Student: What are the two sequences?

Tutor: The target is an arsenate reductase family protein from Myxococcia: MTVTLYQYPKCSTCRKAANWLEQQGIAYTSVHLVEATPEAPVLQDLWSRSGLPLKKLFNTAGQSYRAGNWKDRLASTSDDDALASLASDGMLIKRPLLDVGNTVLVGFREDAYRDALTS

The starting binder is an antibody Fv: VH: EVQLVESGGGLVQPGGSLRLSCAASGFTFSSHYIHWVRQAPGKGLEWVAYINLSWGSTSYADSVKGRFTISADTSKNTAYLQMNSLRAEDTAVYYCARDPEYYIGGSIITSLMTFAYWGQGTLVTVSS VL: DIQMTQSPSSLSASVGDRVTITCRASQSIYNSLAWYQQKPGKAPKLLIYSADNLESGVPSRFSGSRSGTDFTLTISSLQPEDFATYYCQQNRRISGTFGQGTKVEIK

In silico complex, binder last:
């Protein structure tokens, strides 16, 4: 199962996820969410494999979320427009995202990572 | 242009120590992994260690754990491999190597254990 | 840990021949496999990443493929500069295990 970590280097949760993966001996692929934000089709694929509501892909703790008034806007924003907004500003994207092939994990929870990556 | 230049190889007695350097240029040093990969004369390739230059995390092959230490000085764009308690089986050409940077679908992608760039190598001989 | 078994250990071929080198992983590594070329006295050179993606600057006569845990490097028409040793490498695990190598020699 190919393991891809979507991360932002200044994010402490991303560092925890990366360190955990390395301690498990997993050679992951890394994607920089902010320097080169994934395009909307990539984000749509990640979201569909997460099994979560699209709002869970938003970084609700971030300045871009507050400045864009996304707390109020999300309920009336189409999925396509929300994905386009995430693709236009990587600071809006919840991180880390872990793609393990069949599923995508949002945020870092060690128990969730262990369940997805160990037999 | 990405360049990696190893130095510090030489002849050393068993139990001795040696420090290898990998001078890097042509890329943002702190955004990558630097690896050491070795090749014993007439033999295949063996990964030795890496350092994640973004956070400083390290990893080592079992064959060198506790004896080798990888480090870096970001102000000099240089990685180091401190080799202690050297054994005859550590005799090899030591290469430094760097992870790739792929631009796919507007994204910047790398792979931790893929070696896209290599230096010329430096020979370490451990012999009485 | 993951073992990588290359075959053959060596082969002799003529310019223009189609050459196939095989690498088998001891367990599933999905597409996490790279191929390297090494000429005598030189550093290895990355040819293929993620099983079947050609590294920039590598001639199109090189290709990679996967069937389960079996991986193949193919050179469609061997050129004089292709006489070298070829290594596969798994990069699913941090051990980054290489195959033992396949030496391609002039016939």
């Amino acid at each position: 199962m190919t393991v891809t970590l979507y991360q932002y280097p200044k994010c402490s949760t991303c560092r925890k996820a990366a360190n955990w993966l390395e301690q498990q001996g997993i050679a992951y692929t890394s994607v920089h969410l902010v320097e080169a934000t994934p395009e909307a089709p990539v984000l749509q694929d990640l979201w569909s494999r997460s099994g979560l509501p699209l709002k869970k892909l938003f970084n609700t703790a971030g300045q871009s979320y507050r400045a864009g008034n996304w707390k109020d806007r999300l309920a009336s924003t189409s999925d396509d427009d929300a994905l386009a907004s995430l693709a236009s500003d990587g600071m809006l994207i919840k991180r880390p995202l872990l793609d393990v092939g069949n599923t995508v994990l949002v945020g870092f929870r060690e128990d969730a990572y262990r369940d997805a990556l160990t037999s | 242009e990405v360049q990696l230049v190893e130095s510090g190889g030489g002849l050393v007695q068993p139990g001795g120590s040696l420090r290898l350097s990998c001078a890097a240029s042509g890329f943002t040093f702190s955004s990558h992994y630097i690896h050491w990969v070795r090749q014993a004369p007439g033999k295949g390739l063996e990964w030795v260690a890496y350092i994640n230059l973004s956070w400083g995390s390290t990893s080592y092959a079992d064959s060198v754990k506790g004896r080798f230490t990888i480090s870096a000085d970001t102000s000099k764009n240089t990685a180091y491999l401190q080799m202690n308690s050297l054994r005859a089986e550590d005799t090899a050409v030591y290469y430094c190597a760097r992870d790739p940077e792929y631009y796919i679908g507007g994204s910047i992608i790398t792979s931790l254990m893929t070696f896209a760039y290599w230096g010329q190598g430096t020979l370490v001989t451990v012999s009485s | 840990d993951i073992q990588m078994t290359q075959s053959p250990s060596s082969l002799s071929a003529s310019v223009g021949d189609r050459v196939t080198i095989t690498c088998r992983a001891s367990q599933s590594i999905y597409n996490s496999l790279a191929w390297y070329q090494q000429k005598p006295g030189k550093a290895p050179k990355l040819l293929i990443y993620s099983a079947d993606n050609l590294e920039s600057g590598v001639p199109s006569r090189f290709s990679g493929s996967r069937s389960g845990t079996d991986f193949t490097l193919t050179i469609s028409s061997l050129q004089p500069e292709d006489f070298a040793t070829y290594y596969c490498q798994q990069n699913r695990r941090i051990s980054g295990t290489f195959g033992q190598g396949t030496k391609v020699e002039i016939k």

Student: Where do they meet?

Tutor: Heavy CDR-H3 runs along the target's strand around Ser30 and the loop before it. CDR-H2 faces the helix bearing Arg15, Ala18 and Glu22, while light CDR-L3 meets the Gly25 to Ala27 loop. Numbering is sequential along each chain; binder residues are marked heavy or light, and all others are the target's.

Every structure and binding outcome here is computed, not measured. Each step edits the best design so far, called the template.

Student: The first step changes heavy Ile108 to Leu and heavy Leu112 to Pro. Ile108 touches Glu35 and Ala36 and pairs backbones with His32; Leu112 rests on Ala27 and Tyr28, pairing backbones with the latter. Is this an improvement?

Tutor: No, a large predicted step backward, with no reliable pose. Proline lacks an amide hydrogen and restricts the backbone, so it may break the pairing with Tyr28, though either edit could contribute.

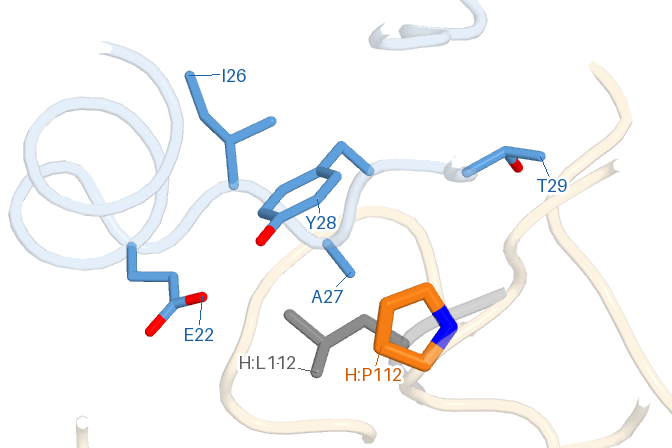
Heavy Leu112 to Pro, laid onto the template's pose near Ala27 and Tyr28, with the old side chain gray, the new orange and target residues blue. In every panel, a dashed line is a polar contact in that particular model; the discussion ignores those that don't recur across predictions.

Student: Take light Asn91 to Trp and light Ile94 to Leu. Asn91 grazes Ala27; Ile94 lies against Glu22 and Gly25 through Ala27, with a backbone hydrogen bond to Gly25. Is the binder weaker?

Tutor: Yes, much weaker in prediction, and no longer confidently placed. Tryptophan may crowd the loop, or leucine's different branching may fit it poorly.

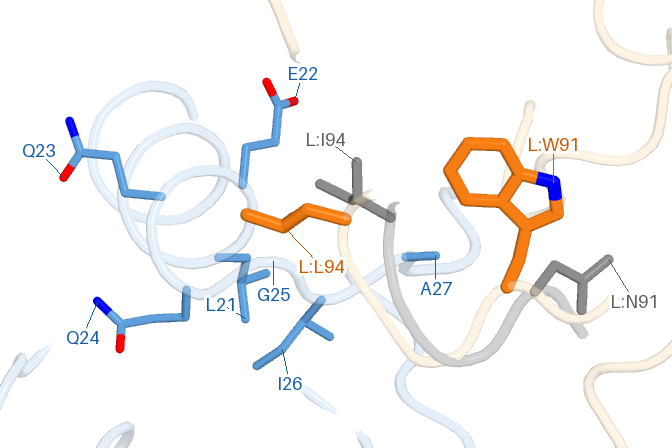
Light Asn91 to Trp and Ile94 to Leu, overlaid on the template's pose beside Glu22 through Ala27.

Student: Heavy Tyr50 packs against Glu22 and hydrogen-bonds to it, while heavy Asn52 just brushes it. Are Tyr50 to Val and Asn52 to Met harmful or helpful?

Tutor: Very harmful, by the predictions; no dependable complex emerges. Neither new side chain can donate a hydrogen bond, which probably leaves the carboxylate short of partners.

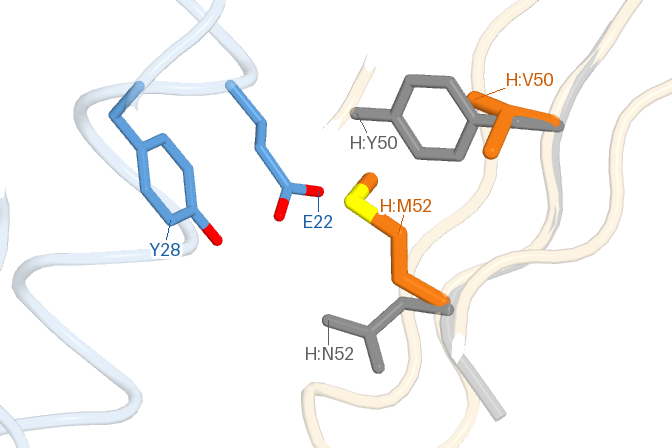
Heavy Tyr50 to Val and Asn52 to Met, overlaid on the template's pose near Glu22 and Tyr28.

Student: Heavy Gly106 skims Ala36, Thr37 and Glu39, and heavy Thr110 pairs backbones with Ser30. How do Gly106 to Ser and Thr110 to His alter the interaction?

Tutor: The modelled interaction is diminished. Ser106 packs against Glu39 and His110 keeps the pairing, but heavy Ile108 loses His32 and Glu35, and heavy Tyr33 loses its bond to Glu22. The added bulk may shift CDR-H3.

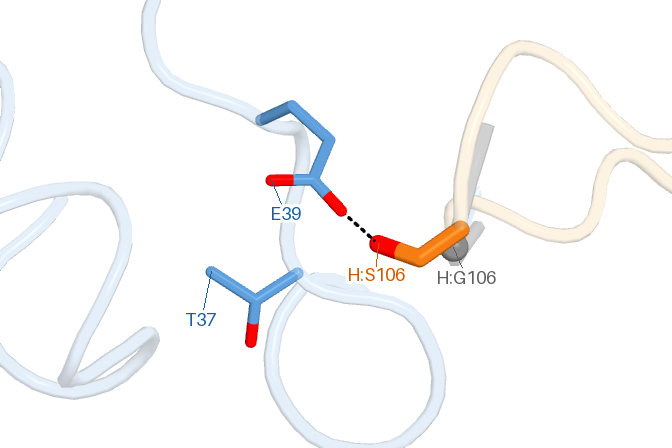
Heavy Gly106 to Ser, with Thr37 and Glu39.

Student: Heavy Ile109 sits on Val31; light Arg93 lies against Gly25 and bonds to Gln24's backbone. Which way do Ile109 to Pro and Arg93 to Ala move binding?

Tutor: Sharply downward in prediction, leaving the pose uncertain. Proline could distort the stretch that follows the target's strand, and alanine lacks arginine's reach and donors.

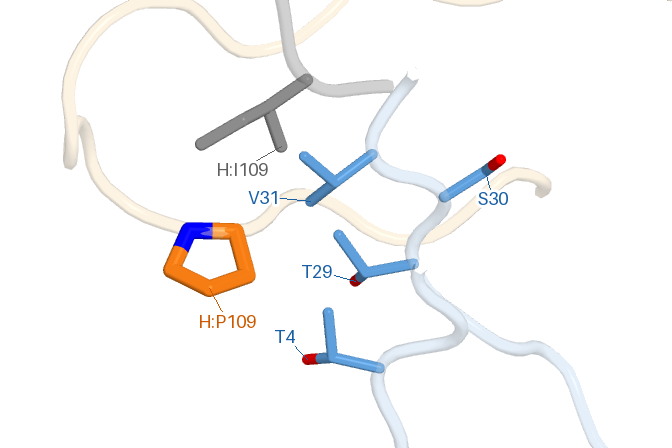
Heavy Ile109 to Pro, overlaid on the template's pose near Thr29, Ser30 and Val31.

Student: Heavy Trp55 covers Arg15 and Ala18, and heavy Leu112 sits at Ala27 and Tyr28. Do Trp55 to Ile and Leu112 to Tyr leave affinity intact?

Tutor: No, predicted affinity drops steeply, with no trustworthy placement. Isoleucine offers the helix no flat ring, and tyrosine may be too large for leucine's space.

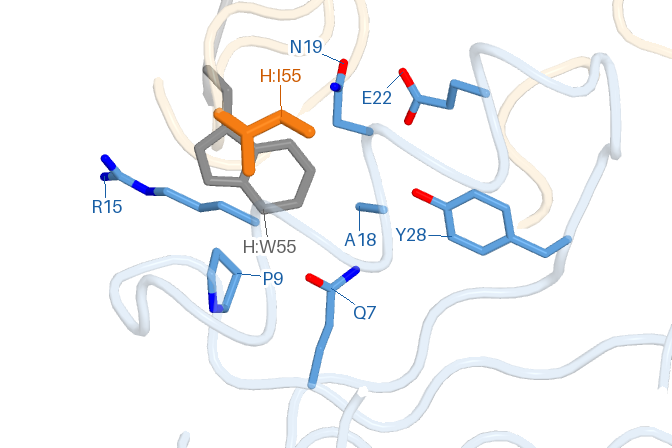
Heavy Trp55 to Ile, with Pro9, Arg15 and Ala18.

Student: Next come heavy Tyr50 to Pro, at that partner of Glu22, and heavy Gly105 to Pro, where glycine grazes Glu39. An improvement?

Tutor: No, a major computed setback, without a settled pose. The hydroxyl serving Glu22 disappears, and either proline could strain the backbone.

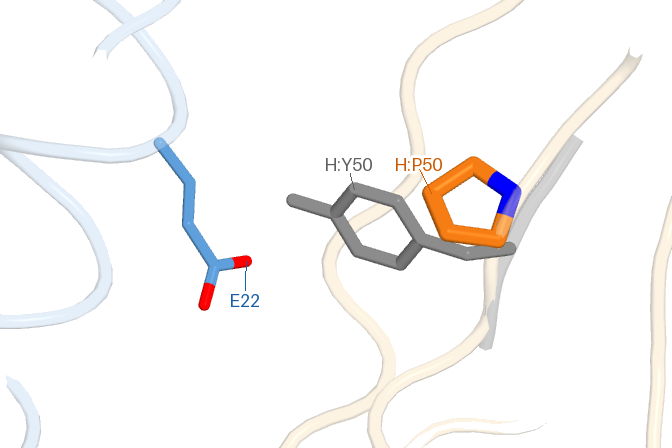
Heavy Tyr50 to Pro, overlaid on the template's pose beside Glu22.

Student: Heavy Ile108 contacts His32, Glu35 and Ala36, and light Tyr30 leans on Met1. Do Ile108 to Glu and Tyr30 to Ile weaken the binder?

Tutor: Yes, it is predicted to be far weaker, and its position is unresolved. Placing a negative charge beside Glu35 plausibly causes repulsion, although the light edit may matter too.

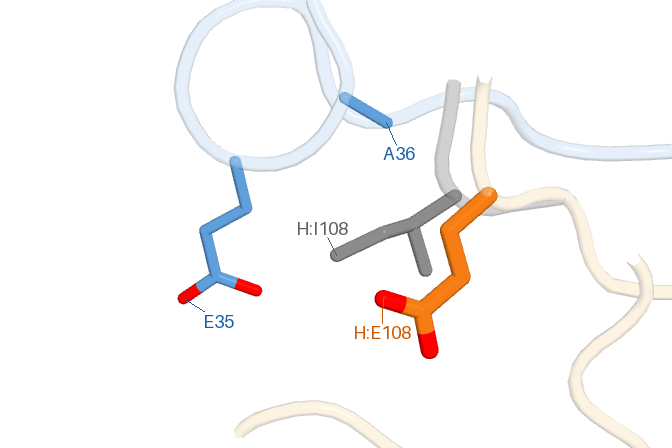
Heavy Ile108 to Glu, with Glu35 and Ala36.

Student: Heavy Gly105 and light Asn91 only brush Glu39 and Ala27, respectively. Are Gly105 to Lys and Asn91 to Val harmful or helpful?

Tutor: Neither; roughly neutral in prediction, so the template stays. Both contacts remain faint, and lysine forms no salt bridge with Glu39. These positions apparently have some freedom.

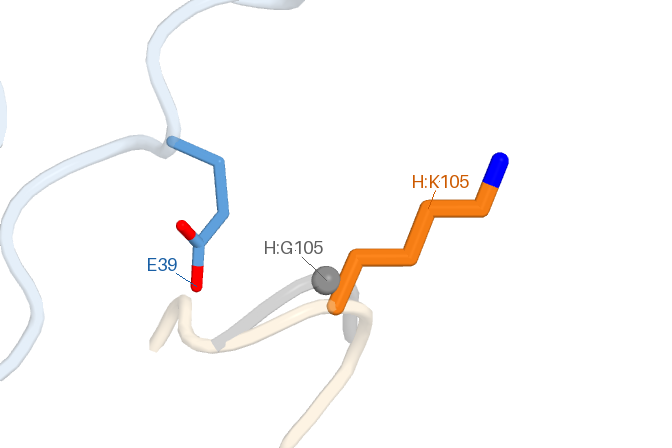
Heavy Gly105 to Lys, with Glu39.

Student: Heavy Tyr33 hydrogen-bonds to Glu22 and Tyr28, while heavy Ala116 has no lasting target contact. What do Tyr33 to Phe and Ala116 to Gly do to the interaction?

Tutor: The predicted interaction is enhanced, and both edits enter the template. Phe33 packs against Tyr28, heavy Asn52 now bonds to Glu22, and heavy Ser107 bonds to Ala36's backbone. Heavy Ile108 releases His32 and Glu35, and heavy Leu112 releases Ala27. Asn52 may substitute for the lost hydroxyl; Gly116 stays out of contact but could help indirectly.

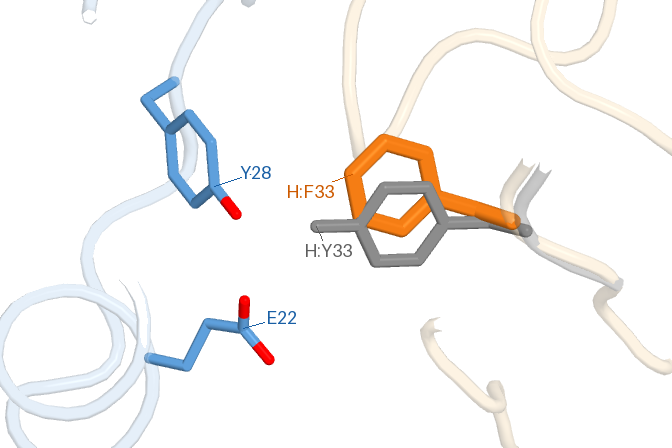
Heavy Tyr33 to Phe, with Glu22 and Tyr28.

Student: Heavy Leu112 still packs and pairs with Tyr28, and light Tyr30 touches Met1. Where do Leu112 to Trp and Tyr30 to Ile take binding?

Tutor: Far downward, as modelled, with no convincing pose. The indole may be too bulky to let the backbones meet, but the light edit clouds that reading.

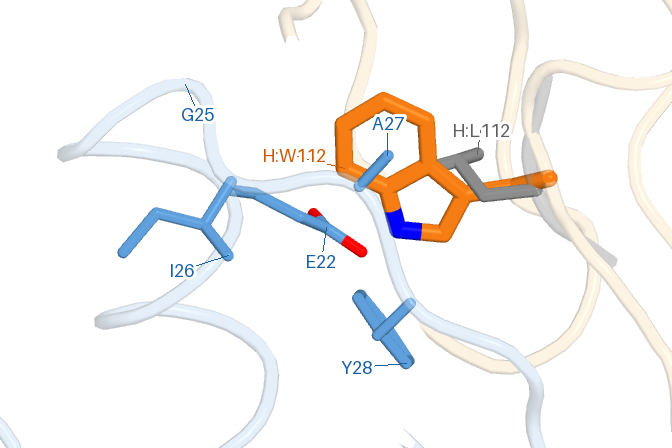
Heavy Leu112 to Trp, with Ile26, Ala27 and Tyr28.

Student: Heavy Phe33 rests on Tyr28, and heavy Tyr50 holds Glu22. Is affinity intact after Phe33 to Tyr and Tyr50 to Asn?

Tutor: No, expected affinity falls greatly, and the placement becomes unreliable. Earlier designs dock with Tyr33, so suspicion falls on Asn50, which is polar but probably too short to replace tyrosine.

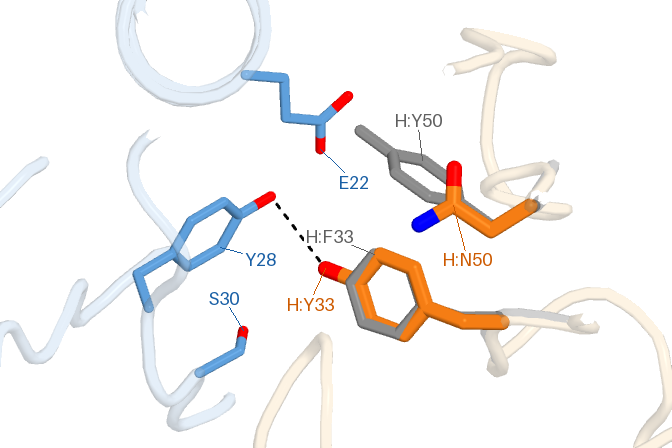
Heavy Phe33 to Tyr and Tyr50 to Asn, with Glu22, Tyr28 and Ser30.

Student: Heavy Ser111 skims Tyr28 and Thr29, and light Tyr30 meets Met1. Do Ser111 to Gly and Tyr30 to Leu improve on the template?

Tutor: No, they are predicted to be roughly equal, and the template stands. Gly111 remains marginal and Leu30 leaves the target. Light Arg92 loses its bond to Met1, and heavy Ser107 its bond to Ala36. Those contacts therefore seem dispensable.

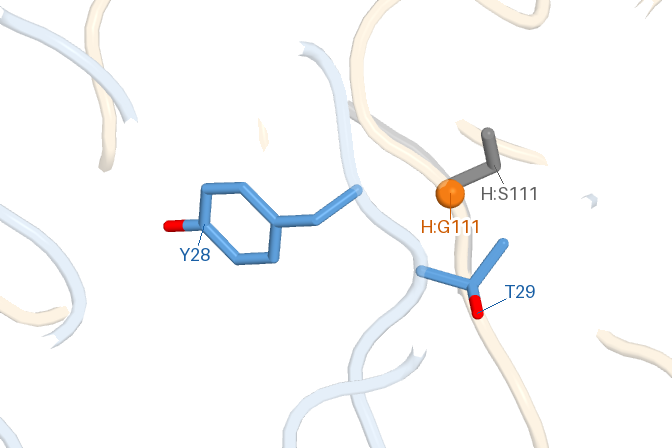
Heavy Ser111 to Gly, with Tyr28 and Thr29.

Student: Now heavy Leu112 to Trp, at Tyr28, comes with light Arg92 to Lys. Arg92 bonds to Met1's backbone and pairs backbones with Ala27. Is the binder weaker?

Tutor: Yes, far weaker by prediction, with no credible pose. Trp112 fares badly alongside different edits, strengthening the case for crowding, though it never appears alone.

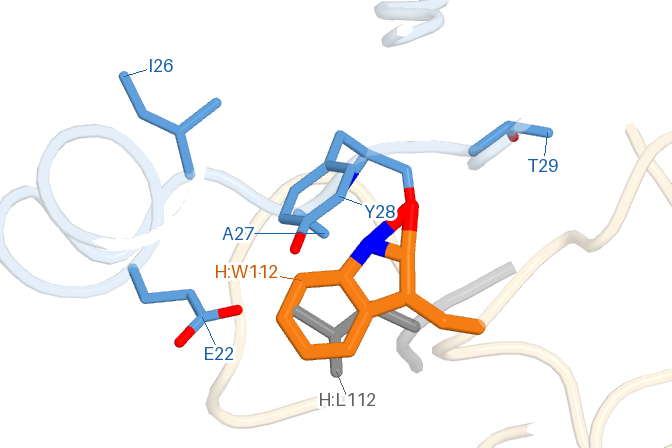
Heavy Leu112 to Trp, with Ala27, Tyr28 and Thr29.

Student: In this template, heavy Trp55 covers Gln7, Pro9, Arg15 and Ala18 and bonds to Pro9's backbone; light Arg92 holds Met1 and Ala27. Are Trp55 to Phe and Arg92 to Asn harmful or helpful?

Tutor: Very helpful in prediction, and both are carried forward. Phe55 gives up the hydrogen bond but keeps the packing and adds Cys14. Asn92 retains only the Ala27 pairing. Heavy Leu112 regains Ala27, while heavy Ser107 lets go of Ala36. The smaller ring may seat better against the helix, but the credit cannot be divided.

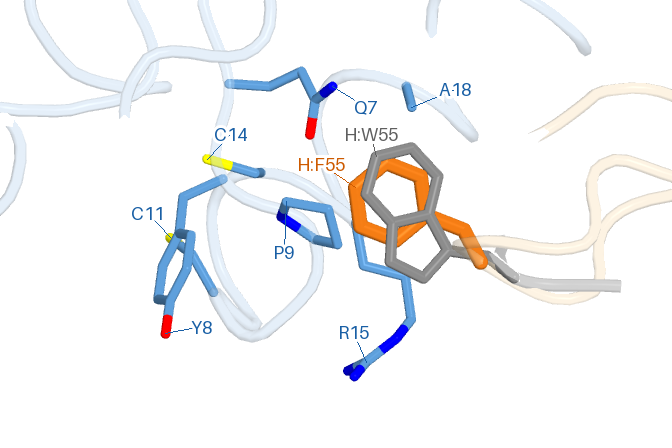
Heavy Trp55 to Phe, with Gln7, Pro9, Cys14, Arg15 and Ala18.

Student: Heavy Ile109 lies on Val31, and heavy Ser111 grazes Tyr28 and Thr29. How do Ile109 to Met and Ser111 to Ala alter the interaction?

Tutor: The computed interaction is enhanced, and this becomes the template. Met109 spans Thr29 and Val31, while Ala111 stays peripheral. Heavy Phe33 gains packing on Ser30, and heavy Thr110 adds a bond to its backbone. Methionine's flexible length may suit the strand, though alanine could contribute.

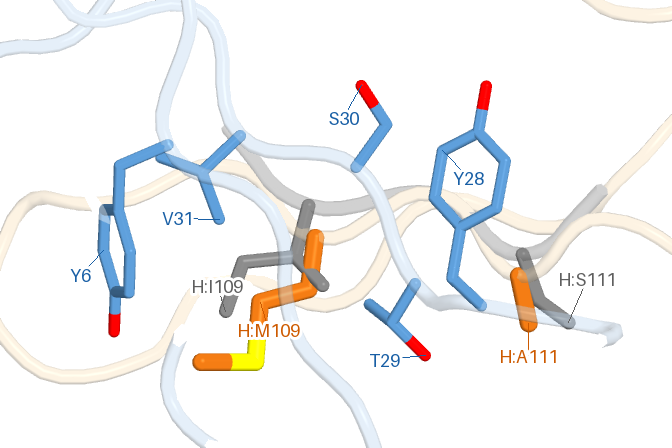
Heavy Ile109 to Met and Ser111 to Ala, with Tyr28 through Val31.

Student: Heavy Phe33 now touches Tyr28 and Ser30, and heavy Asn52 bonds to Glu22 and Tyr28. In what direction do Phe33 to Tyr and Asn52 to Asp move binding?

Tutor: Steeply downward in prediction. Tyr33 bonds to Tyr28, but Asp52 puts a negative charge near Glu22. Heavy Gly105 loses a backbone pairing with Glu39, and heavy Thr110 trades its added Ser30 bond for packing. Charge repulsion is a likely cause, although the restored hydroxyl may share the blame.

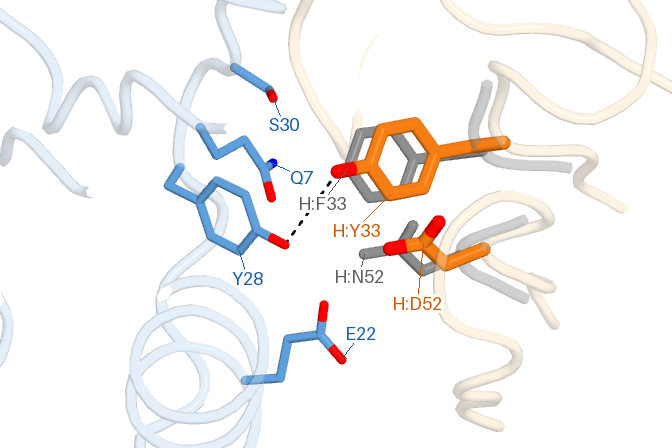
Heavy Phe33 to Tyr and Asn52 to Asp, with Glu22, Tyr28 and Ser30.

Student: Which design is best overall?

Tutor: The template with heavy Phe33, Phe55, Met109, Ala111 and Gly116, plus light Asn92. It is predicted to bind far better than the start, with a confidently modelled interface: VH: EVQLVESGGGLVQPGGSLRLSCAASGFTFSSHFIHWVRQAPGKGLEWVAYINLSFGSTSYADSVKGRFTISADTSKNTAYLQMNSLRAEDTAVYYCARDPEYYIGGSIMTALMTFGYWGQGTLVTVSS VL: DIQMTQSPSSLSASVGDRVTITCRASQSIYNSLAWYQQKPGKAPKLLIYSADNLESGVPSRFSGSRSGTDFTLTISSLQPEDFATYYCQQNNRISGTFGQGTKVEIK

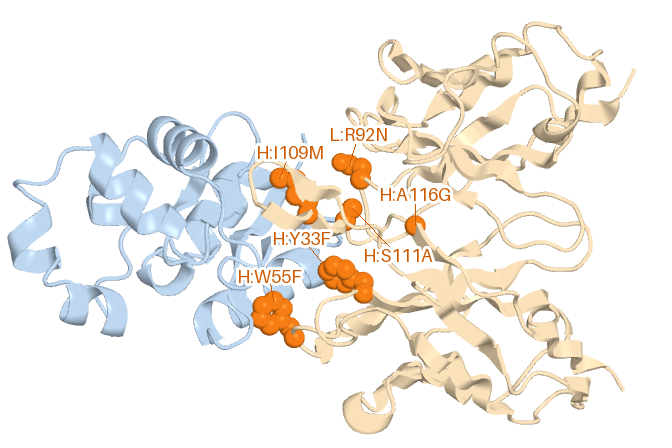
The final complex, with the target pale blue, the binder pale orange and side chains that differ from the start as orange spheres.

Student: So what does this target want from a binder?

Tutor: The predictions favor neutral hydrogen-bond donors around Glu22: heavy Tyr50, Asn52 and Ser57. They also favor backbone pairing, of heavy Thr110 with Ser30, heavy Leu112 with Tyr28, light Asn92 with Ala27 and light Ile94 with Gly25. Light Arg93 adds bonds to that same loop.

Around these, the preferred packing is moderately sized and nonpolar: heavy Phe33 on Tyr28, heavy Phe55 by Pro9 and the helix, heavy Met109 over Thr29 and Val31, and heavy Leu112 and Met113 at Ala27. Contacts with Met1 look optional.

The predictions argue against acids facing Glu22 or Glu35, prolines in the contacting part of CDR-H3, large rings at heavy 112, and replacing heavy Tyr50. Because the edits come in pairs, each single-position preference remains an inference.